# Minibinder against a DUF4352 domain-containing protein from *Gillisia*

Target, DUF4352 domain-containing protein: MKSKEEANLVKAKKKAKNRKVELIVKAHELYALPPTEKNVDANTSLSDDEGYTSEFGESNSKYETVVFKNFIMNWDIEVENKKDKNYNVELVSITHNPKPSGNPNIFDVNPLKPKKYSNNKSIFGTVVHASPSPEDYTIHFQIFKNDKDPHTFHLDPKLKVNPE

Starting binder, 86 residues: NLADLLEQIQAALEQMQEAAEAIAENGVDVGAVARMTPEQWRRQRRRLRRRFRRQRREQGEQLLHTIDLFMFLQERLQRLLQQLQQ

Backbone model:
């Protein structure tokens, strides 16, 4: 039997161990550039709800998010300049890239796909396996110009997946 | 695992109720949202986002996020129940 205080602590624990990652894109600037790591790093920013950030220009391949087995991850994408209505962004997929040693997939589904009700701006996934070292994964996203002609980009950040 | 998922669903409903209560005259019936299909939520989500864009954008986005999380957890519950029936 849980008291109201115990119920609030359980709710706070679940929220604190769920993780939200925001991807902010300079969509106008990136749309016509080759999809190189340098161009993507210059025009994307990652942050999570623990406050860790990869600023525009920083290497996304070094960005690491701490997550927990059996908890929920969410990725949201948004344009940096919301006043520029000519450019829009969508998530395409989140893919875990297992190490050559054959580590199991860290997500319950691989690849994770965006939720249609979010207009493909949000992906949710459950973390189902912990790993002793950071795991590589790929965020695939698209930039549309005037709601058409998508150009596809990716970045390859890391997850540190703790067992609890 | 089923018990953990049910706890997550209950927590999401409580977060949804709290987020809705933070917005005066929100027009959101949490019980009705809990019974929506994803397609019904897609249409309501668009309408609600337009409403909140002008008045309480930050609080509105938080409410929409809690509903999106609930919808994800319901989809996961449906998959798990289907697996248990096999």
């Amino acid at each position: 039997m849980k008291s109201k205080e115990e119920a609030n602590l359980v709710k706070a624990k679940k929220k604190a161990k769920n993780r939200k990652v925001e991807l902010i894109v300079k969509a106008h600037e990136l749309y016509a550039l080759p999809p190189t790591e340098k161009n993507v790093d210059a025009n994307t920013s990652l942050s999570d709800d623990e406050g860790y950030t990869s600023e525009f220009g920083e290497s996304n391949s070094k960005y690491e998010t701490v997550v927990f087995k059996n908890f929920i991850m969410n990725w949201d994408i948004e344009v940096e300049n919301k006043k520029d209505k000519n450019y829009n962004v969508e998530l395409v997929s989140i893919t875990h890239n297992p190490k050559p040693s054959g580590n199991p997939n860290i997500f319950d589904v691989n690849p994770l796909k965006p939720k249609k009700y979010s207009n493909n701006k949000s992906i949710f996934g459950t973390v189902v396996h912990a790993s002793p070292s950071p795991e590589d994964y790929t965020i695939h996203f698209q930039i549309f110009k005037n709601d058409k002609d998508p150009h596809t980009f990716h970045l390859d950040p890391k997850l540190k997946v703790n067992p609890e | 695992n089923l018990a953990d998922l049910l706890e997550q669903i209950q927590a999401a409903l409580e977060q949804m109720q709290e987020a809705a209560e933070a917005i005066a005259e929100n027009g959101v019936d949490v019980g009705a949202v809990a019974r929506m299909t994803p397609e019904q939520w897609r249409r309501q989500r668009r309408r609600l986002r337009r409403r909140f864009r002008r008045q309480r954008r930050e609080q509105g986005e938080q409410l929409l996020h809690t509903i999106d999380l609930f919808m994800f957890l319901q989809e996961r519950l449906q998959r798990l129940l289907q697996q248990l029936q096999q």

The structures were all modelled, and each verdict on binding was drawn from how good the modelled interface looked; nothing here was measured.

## Helix 4, positions 72 and 69

The first mutant carried p.Phe72Pro, in helix 4 of the binder. Phe72 had packed its aromatic ring against the target's Ile72, Phe124 and Gly125. Computed binding went down, and the starting design remained the running best. The model no longer placed Pro72 reliably, so no replacement contacts could be read. Proline lacks the ring and usually disrupts a helix, and either property could have contributed.

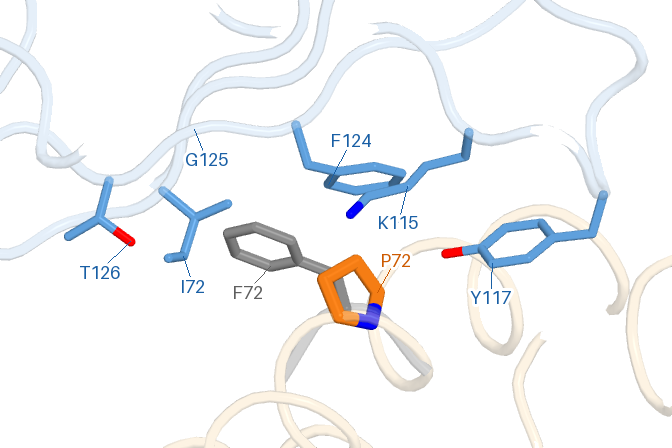
Close-up of p.Phe72Pro laid onto the earlier design's pose, with the old side chain in gray, the new one in orange and target residues, including Ile72, Phe124 and Gly125, in blue. Here and below, any dashes link polar atoms that lie close in one sampled model; the text follows the consensus of the predictions, so the two can differ.

The next mutant, p.Leu69Val, changed a residue one helical turn earlier. Leu69 had filled space against the target's Ile72 and Phe124, two greasy side chains. The mutation was predicted to destabilize the complex, and it was not kept. Here too the binder's position became uncertain. Valine is just as nonpolar as leucine but smaller, so it probably covered this patch less well.

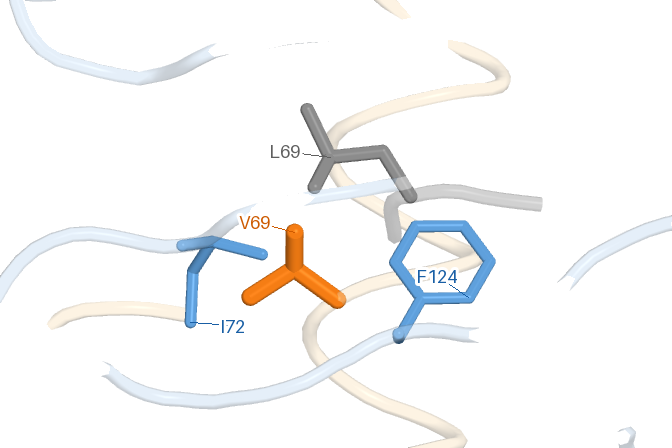
Close-up of p.Leu69Val with the target's Ile72 and Phe124.

Position 69 changed again in p.Glu14Met/p.Leu69Ile, this time together with a residue in helix 1. Glu14 had made only slight contact with the target's Lys11, while Leu69 still sat against Ile72 and Phe124. Computed binding went down, and the running best was unchanged. Neither new side chain had a dependable position in the model. Methionine removed a negative charge near a lysine and isoleucine altered the shape of a nonpolar contact, but the pair could not show which mattered.

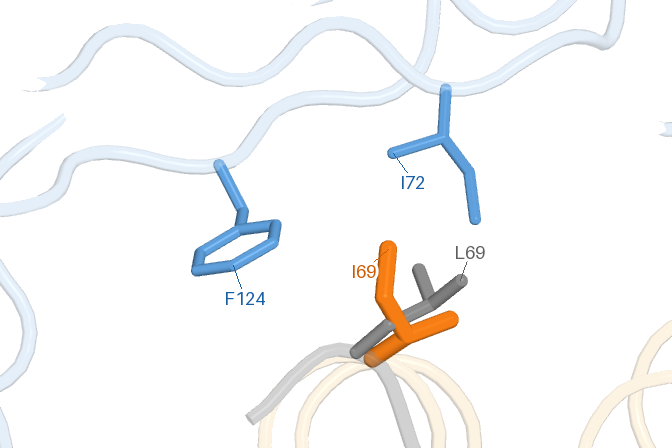
Close-up of p.Leu69Ile with the target's Ile72 and Phe124.

## The start of helix 3, then helix 4 again

In p.Pro38Ala the mutation lay near the start of helix 3, where Pro38 had only grazed the target's Tyr117. Computed binding held steady, with no clear gain or loss, so proline stayed in the running best. Ala38 touched Tyr117 just as lightly. With so little contact on either side of the exchange, a small effect is unsurprising.

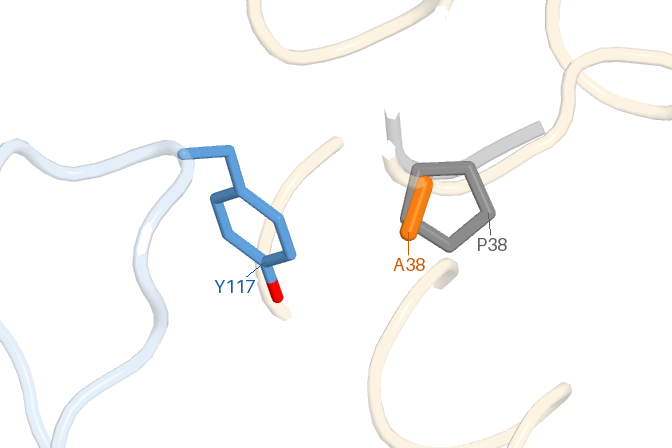
Close-up of p.Pro38Ala with the target's Tyr117.

The mutant p.Phe72Tyr returned to the aromatic residue in helix 4, which in the running best still packed on the target's Ile72, Phe124 and Gly125. This time computed binding went up, and the mutant became the running best, carrying Tyr72 forward. Tyr72 kept all three packing contacts and added hydrogen bonds to the target's Asp108 and Thr126, including one to the backbone of Thr126. The likely reason is that tyrosine keeps the aromatic ring while adding a polar hydroxyl group, which suits a site where greasy and polar target residues lie side by side.

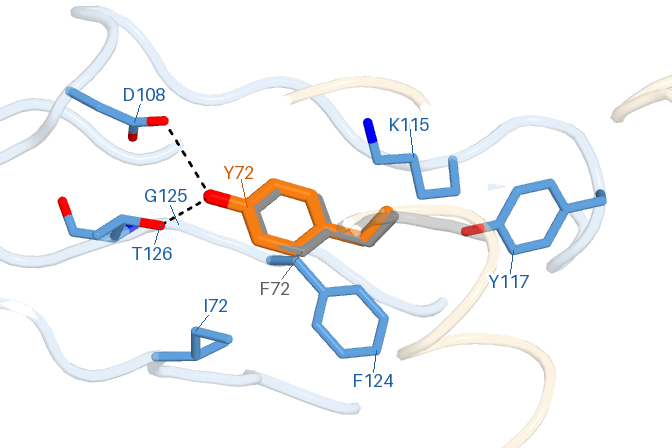
Close-up of p.Phe72Tyr with target residues including Ile72, Asp108, Phe124, Gly125 and Thr126.

Two neighbors in helix 4 changed together in p.Asp68Glu/p.Leu69Tyr. The backbone of Asp68 had formed a hydrogen bond to the target's Tyr117, and the residue also packed on Tyr117 and Phe124; Leu69 had covered Ile72 and Phe124. The pair was predicted to destabilize the complex severely, and the running best stood. Neither new residue could be placed with confidence. Both side chains were larger than the ones they replaced, and tyrosine much more so than leucine, so crowding is a plausible cause, though the mutant did not separate the two mutations.

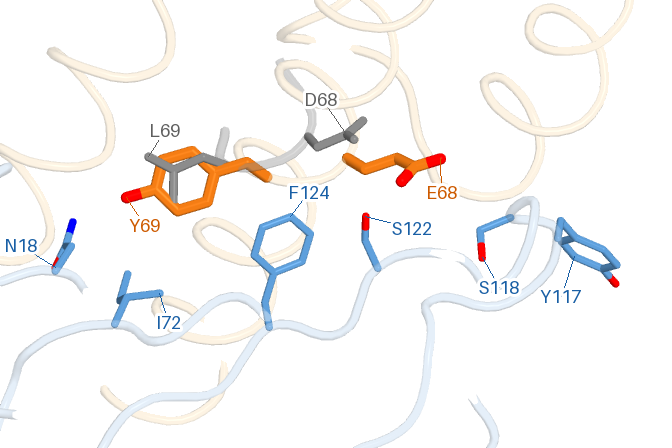
Close-up of p.Asp68Glu/p.Leu69Tyr with target residues including Ile72, Tyr117 and Phe124.

## The acids of helix 1 and the middle of helix 4

The mutant p.Glu7Gln/p.Glu14Asp altered two acids in helix 1. Glu7 had formed a salt bridge with the target's Lys14, and Glu14 one with Lys11. Computed binding was essentially unchanged, and neither mutation was carried forward. Gln7 had no lasting contact with the target, and Asp14 made only marginal contact with Lys11. Glutamine has no charge and aspartate is shorter than glutamate, which fits the loss of both salt bridges. Their loss without a clear penalty suggests that these two charge pairs added little to the prediction.

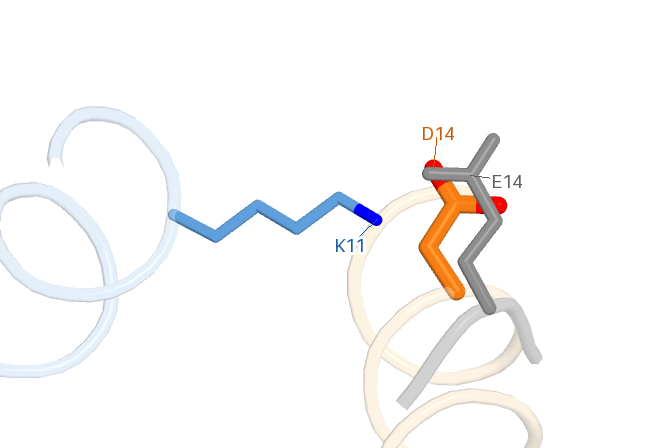
Close-up of p.Glu14Asp with the target's Lys11.

Next came p.Leu69Ile on its own, now in a binder that already had Tyr72. Leu69 still packed on the target's Ile72 and Phe124. Computed binding stayed level, and leucine was retained. Ile69 kept its contact with Phe124 but not the one with Ile72, while the binder's Glu18 gained a salt bridge with Lys11. Isoleucine is about as large and as greasy as leucine, which may be why it was tolerated here. The earlier loss with p.Glu14Met therefore cannot simply be blamed on isoleucine, although the two tests used different running bests.

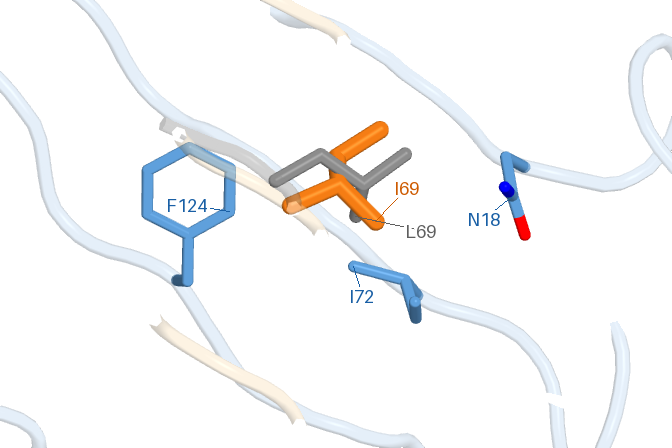
Close-up of p.Leu69Ile in the binder carrying Tyr72, with the target's Asn18, Ile72 and Phe124.

The mutant p.Tyr72Asn replaced the tyrosine that packed on the target's Ile72, Phe124 and Gly125 and hydrogen-bonded to Asp108 and Thr126. Computed binding went down sharply, and Tyr72 stayed. The binder lost its well-defined placement, so nothing can be said about contacts made by Asn72. Asparagine is polar but small and has no aromatic ring; losing that broad nonpolar surface probably hurt.

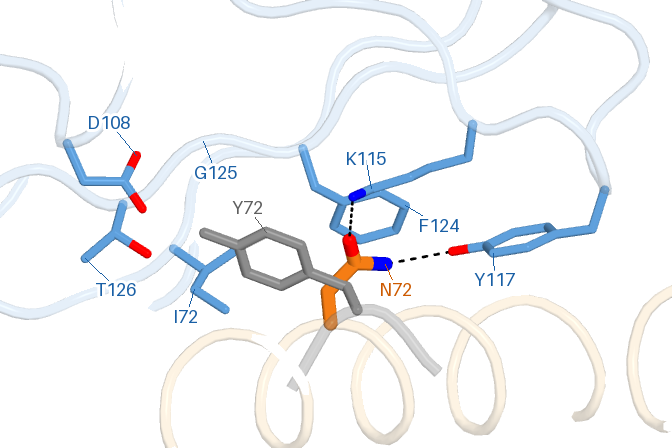
Close-up of p.Tyr72Asn with target residues including Ile72, Asp108, Phe124 and Thr126.

The same tyrosine changed in p.Glu7Gln/p.Tyr72Ser, along with Glu7, which had paired with the target's Lys14. The double mutant was predicted to destabilize the complex by a wide margin, leaving the running best as it was. Neither new residue had a trustworthy position. Serine keeps a hydroxyl group but gives up the ring and most of the size. Because p.Glu7Gln had come without a clear penalty beside p.Glu14Asp, Ser72 is the stronger suspect, but this pair did not isolate it.

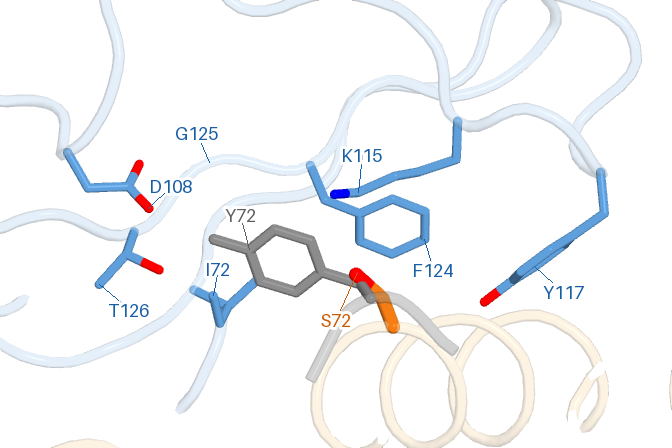
Close-up of p.Tyr72Ser with target residues including Ile72, Asp108, Phe124 and Thr126.

## Helix 3 around the target's Tyr117

The mutant p.Arg45Glu reversed a charge in helix 3, where Arg45 had lain against the target's Tyr117 and Ser118. A large drop in computed binding followed, and arginine was kept. The model gave no reliable position for Glu45. Glutamate is shorter than arginine as well as oppositely charged, but the target has lysines close by at 115 and 116, so simple repulsion from the target is not an obvious explanation. The contacts leave the size of the loss unexplained.

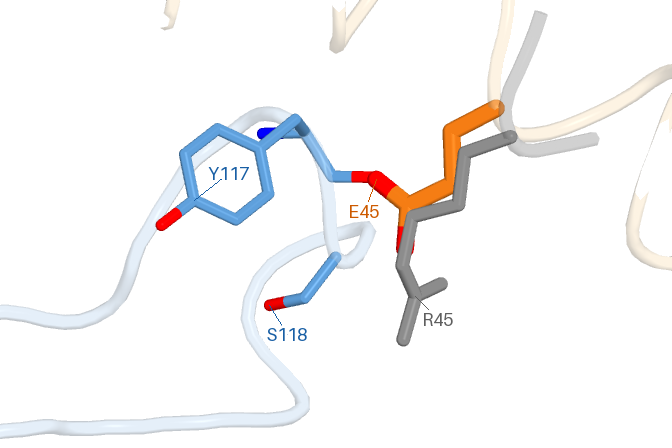
Close-up of p.Arg45Glu laid onto the earlier design's pose, with the target's Tyr117 and Ser118.

In p.Glu7Arg/p.Arg42Gln, one mutation fell in helix 1 and the other in helix 3. Glu7 had its salt bridge with the target's Lys14, while the side chain of Arg42 hydrogen-bonded to the backbone of Lys116 and packed on Tyr117. Computed binding showed no clear change, and the running best kept both original residues. Arg7 found no stable partner on the target. Gln42 preserved the hydrogen bond to the Lys116 backbone and packed on both Lys116 and Tyr117. Elsewhere, Glu14 lost its salt bridge with Lys11 and Arg45 its packing on Tyr117. Glutamine is polar and still fairly long, which may explain how it stood in for arginine.

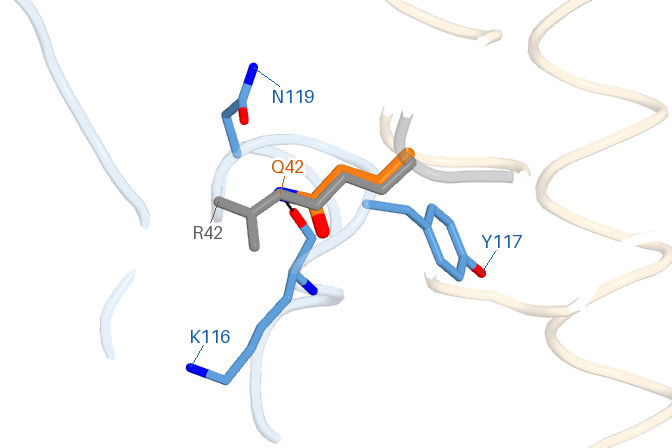
Close-up of p.Arg42Gln with the target's Lys116, Tyr117 and Asn119.

The mutant p.Phe52Tyr/p.Gln82Arg changed residues in helices 3 and 4, neither of which had a steady contact with the target. Computed binding went up, and both mutations entered the running best. Tyr52 and Arg82 made no steady target contacts either. The interface therefore does not explain the gain, and the two mutations cannot be told apart.

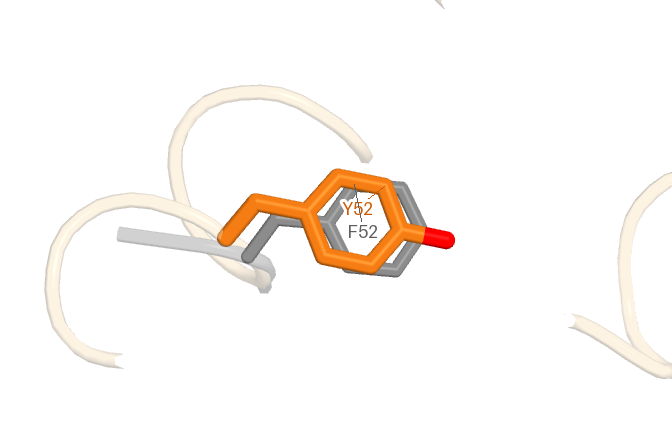
Close-up of p.Phe52Tyr, with no target residue close enough to be drawn.

Position 42 came up again in p.Arg42Ala. In the running best, Arg42 packed on the target's Tyr117. Computed binding went up strongly, and Ala42 was carried forward. The small alanine still touched Tyr117, while changes appeared along helix 1: Gln8 packed on Val128, Glu14 paired with Lys14, and Gln15 hydrogen-bonded to Asn18. In exchange, Glu7 lost its salt bridge with Lys14, Gln8 its hydrogen bond to the Asn70 backbone, and Arg45 its packing on Ser118. Perhaps the smaller side chain let the binder settle more closely; glutamine, which is much bulkier than alanine, had brought no clear gain.

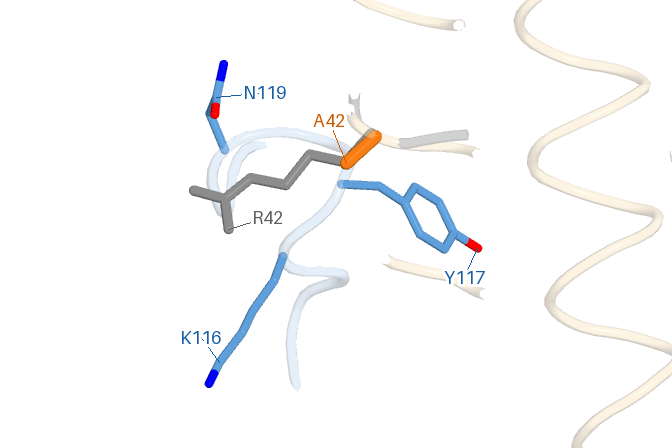
Close-up of p.Arg42Ala with the target's Lys116, Tyr117 and Asn119.

## The helix 1 edge

The mutant p.Ala11His enlarged a helix 1 residue that had packed on the target's Asn70. Computed binding barely moved, and alanine stayed. His11 kept the contact with Asn70 and added one with Phe71. The larger aromatic side chain reached more of the target, yet the extra contact brought no clear predicted benefit.

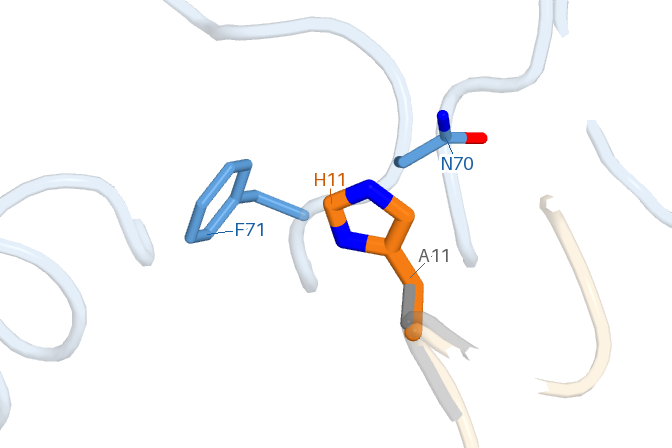
Close-up of p.Ala11His with the target's Asn70 and Phe71.

In p.Glu18Asp/p.Asp68Glu, an acid in helix 1 was shortened and one in helix 4 lengthened. Glu18 had made slight contact with the target's Lys11, Lys14 and Lys15; Asp68 had its backbone hydrogen bond to Tyr117 and packed on Tyr117 and Phe124. Computed binding remained about where it was, and neither mutation was adopted. Asp18 packed on Lys11, and Glu68 kept both packing contacts but lost the backbone hydrogen bond. Gln15 also lost its contact with Ile72, Tyr72 lost its contact with Lys115, and Glu7 came near the target's Glu164, a like charge. Both mutations preserved negative charge, which may have helped limit the effect.

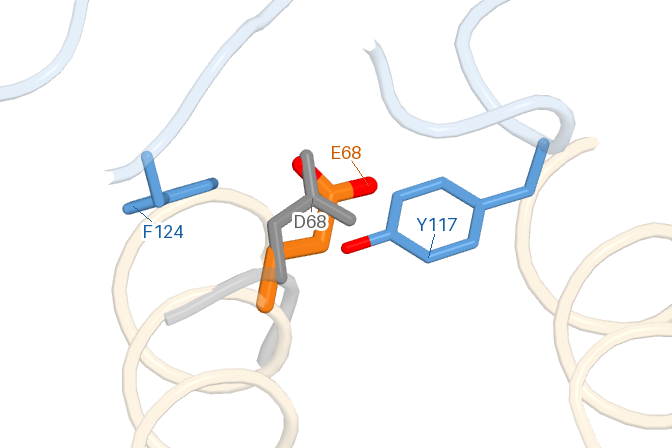
Close-up of p.Asp68Glu with the target's Tyr117 and Phe124.

The mutant p.Gln8Arg/p.Glu18Ala changed two helix 1 residues: Gln8, which had packed on the target's Val128, and Glu18, which had made slight contact with Lys11, Lys14 and Lys15. Computed binding was again nearly flat, and the running best was not replaced. Arg8 still packed on Val128, and Ala18 only brushed Lys11. Glu25 gained a salt bridge with Lys11 and Arg45 packed on Ser118, while Glu7 again came near Glu164. Another acid pairing with Lys11 may have offset the charge lost at position 18.

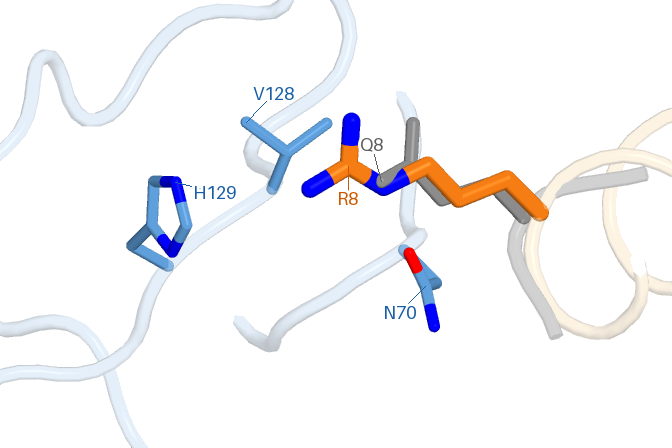
Close-up of p.Gln8Arg with the target's Asn70, Val128 and His129.

## The final complex

The overall best was the mutant that added p.Arg42Ala to p.Phe72Tyr and p.Phe52Tyr/p.Gln82Arg. Its computed binding was far better than that of the starting design.

Final binder: NLADLLEQIQAALEQMQEAAEAIAENGVDVGAVARMTPEQWARQRRRLRRRYRRQRREQGEQLLHTIDLFMYLQERLQRLLRQLQQ

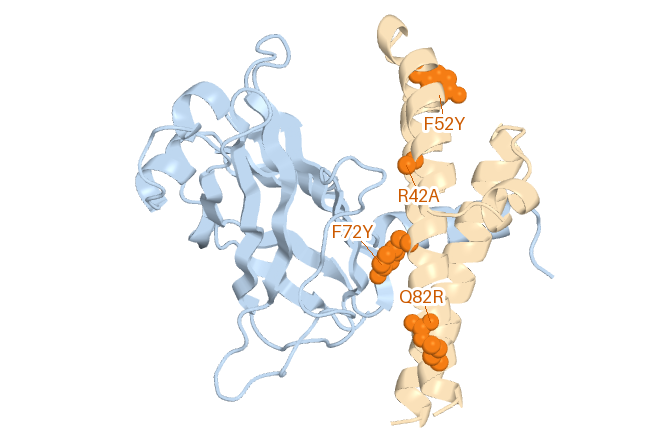
The whole final complex, with the target in pale blue, the binder in pale orange and the side chains that differ from the start as orange spheres.

## What this target wants from a binder

The predictions favor a helix 4 that offers both greasy and polar groups to the target. Position 72 gave the clearest lesson: tyrosine was preferred to phenylalanine, and proline and asparagine did worse. Serine also did badly, though alongside another mutation. A side chain there should have an aromatic ring to cover the target's Ile72 and Phe124, plus a polar group to reach Asp108 and Thr126.

Position 69 favors a mid-sized nonpolar side chain. Leucine served well and isoleucine was tolerated once Tyr72 was present, while valine did worse in the starting design. Tyrosine is best avoided, with the caveat that it was tried only beside p.Asp68Glu. At position 68, glutamate passed without a clear penalty in a later pair, so either acid may serve.

Around the target's Tyr117, the predictions favor a small residue at position 42 and arginine rather than glutamate at 45. Along helix 1, acids suit the target's lysines at 11, 14 and 15, but individual salt bridges seemed replaceable, so adding or moving one is a weak route to improvement.

Trp41, His65, Met71, Glu75, Arg76 and Arg79 also touched the target in the final model. None was varied, so their importance remains open. The gain from p.Phe52Tyr/p.Gln82Arg is a reminder that residues away from the interface can shift a prediction for reasons the contacts do not show. Whether any of these designs really binds is unknown.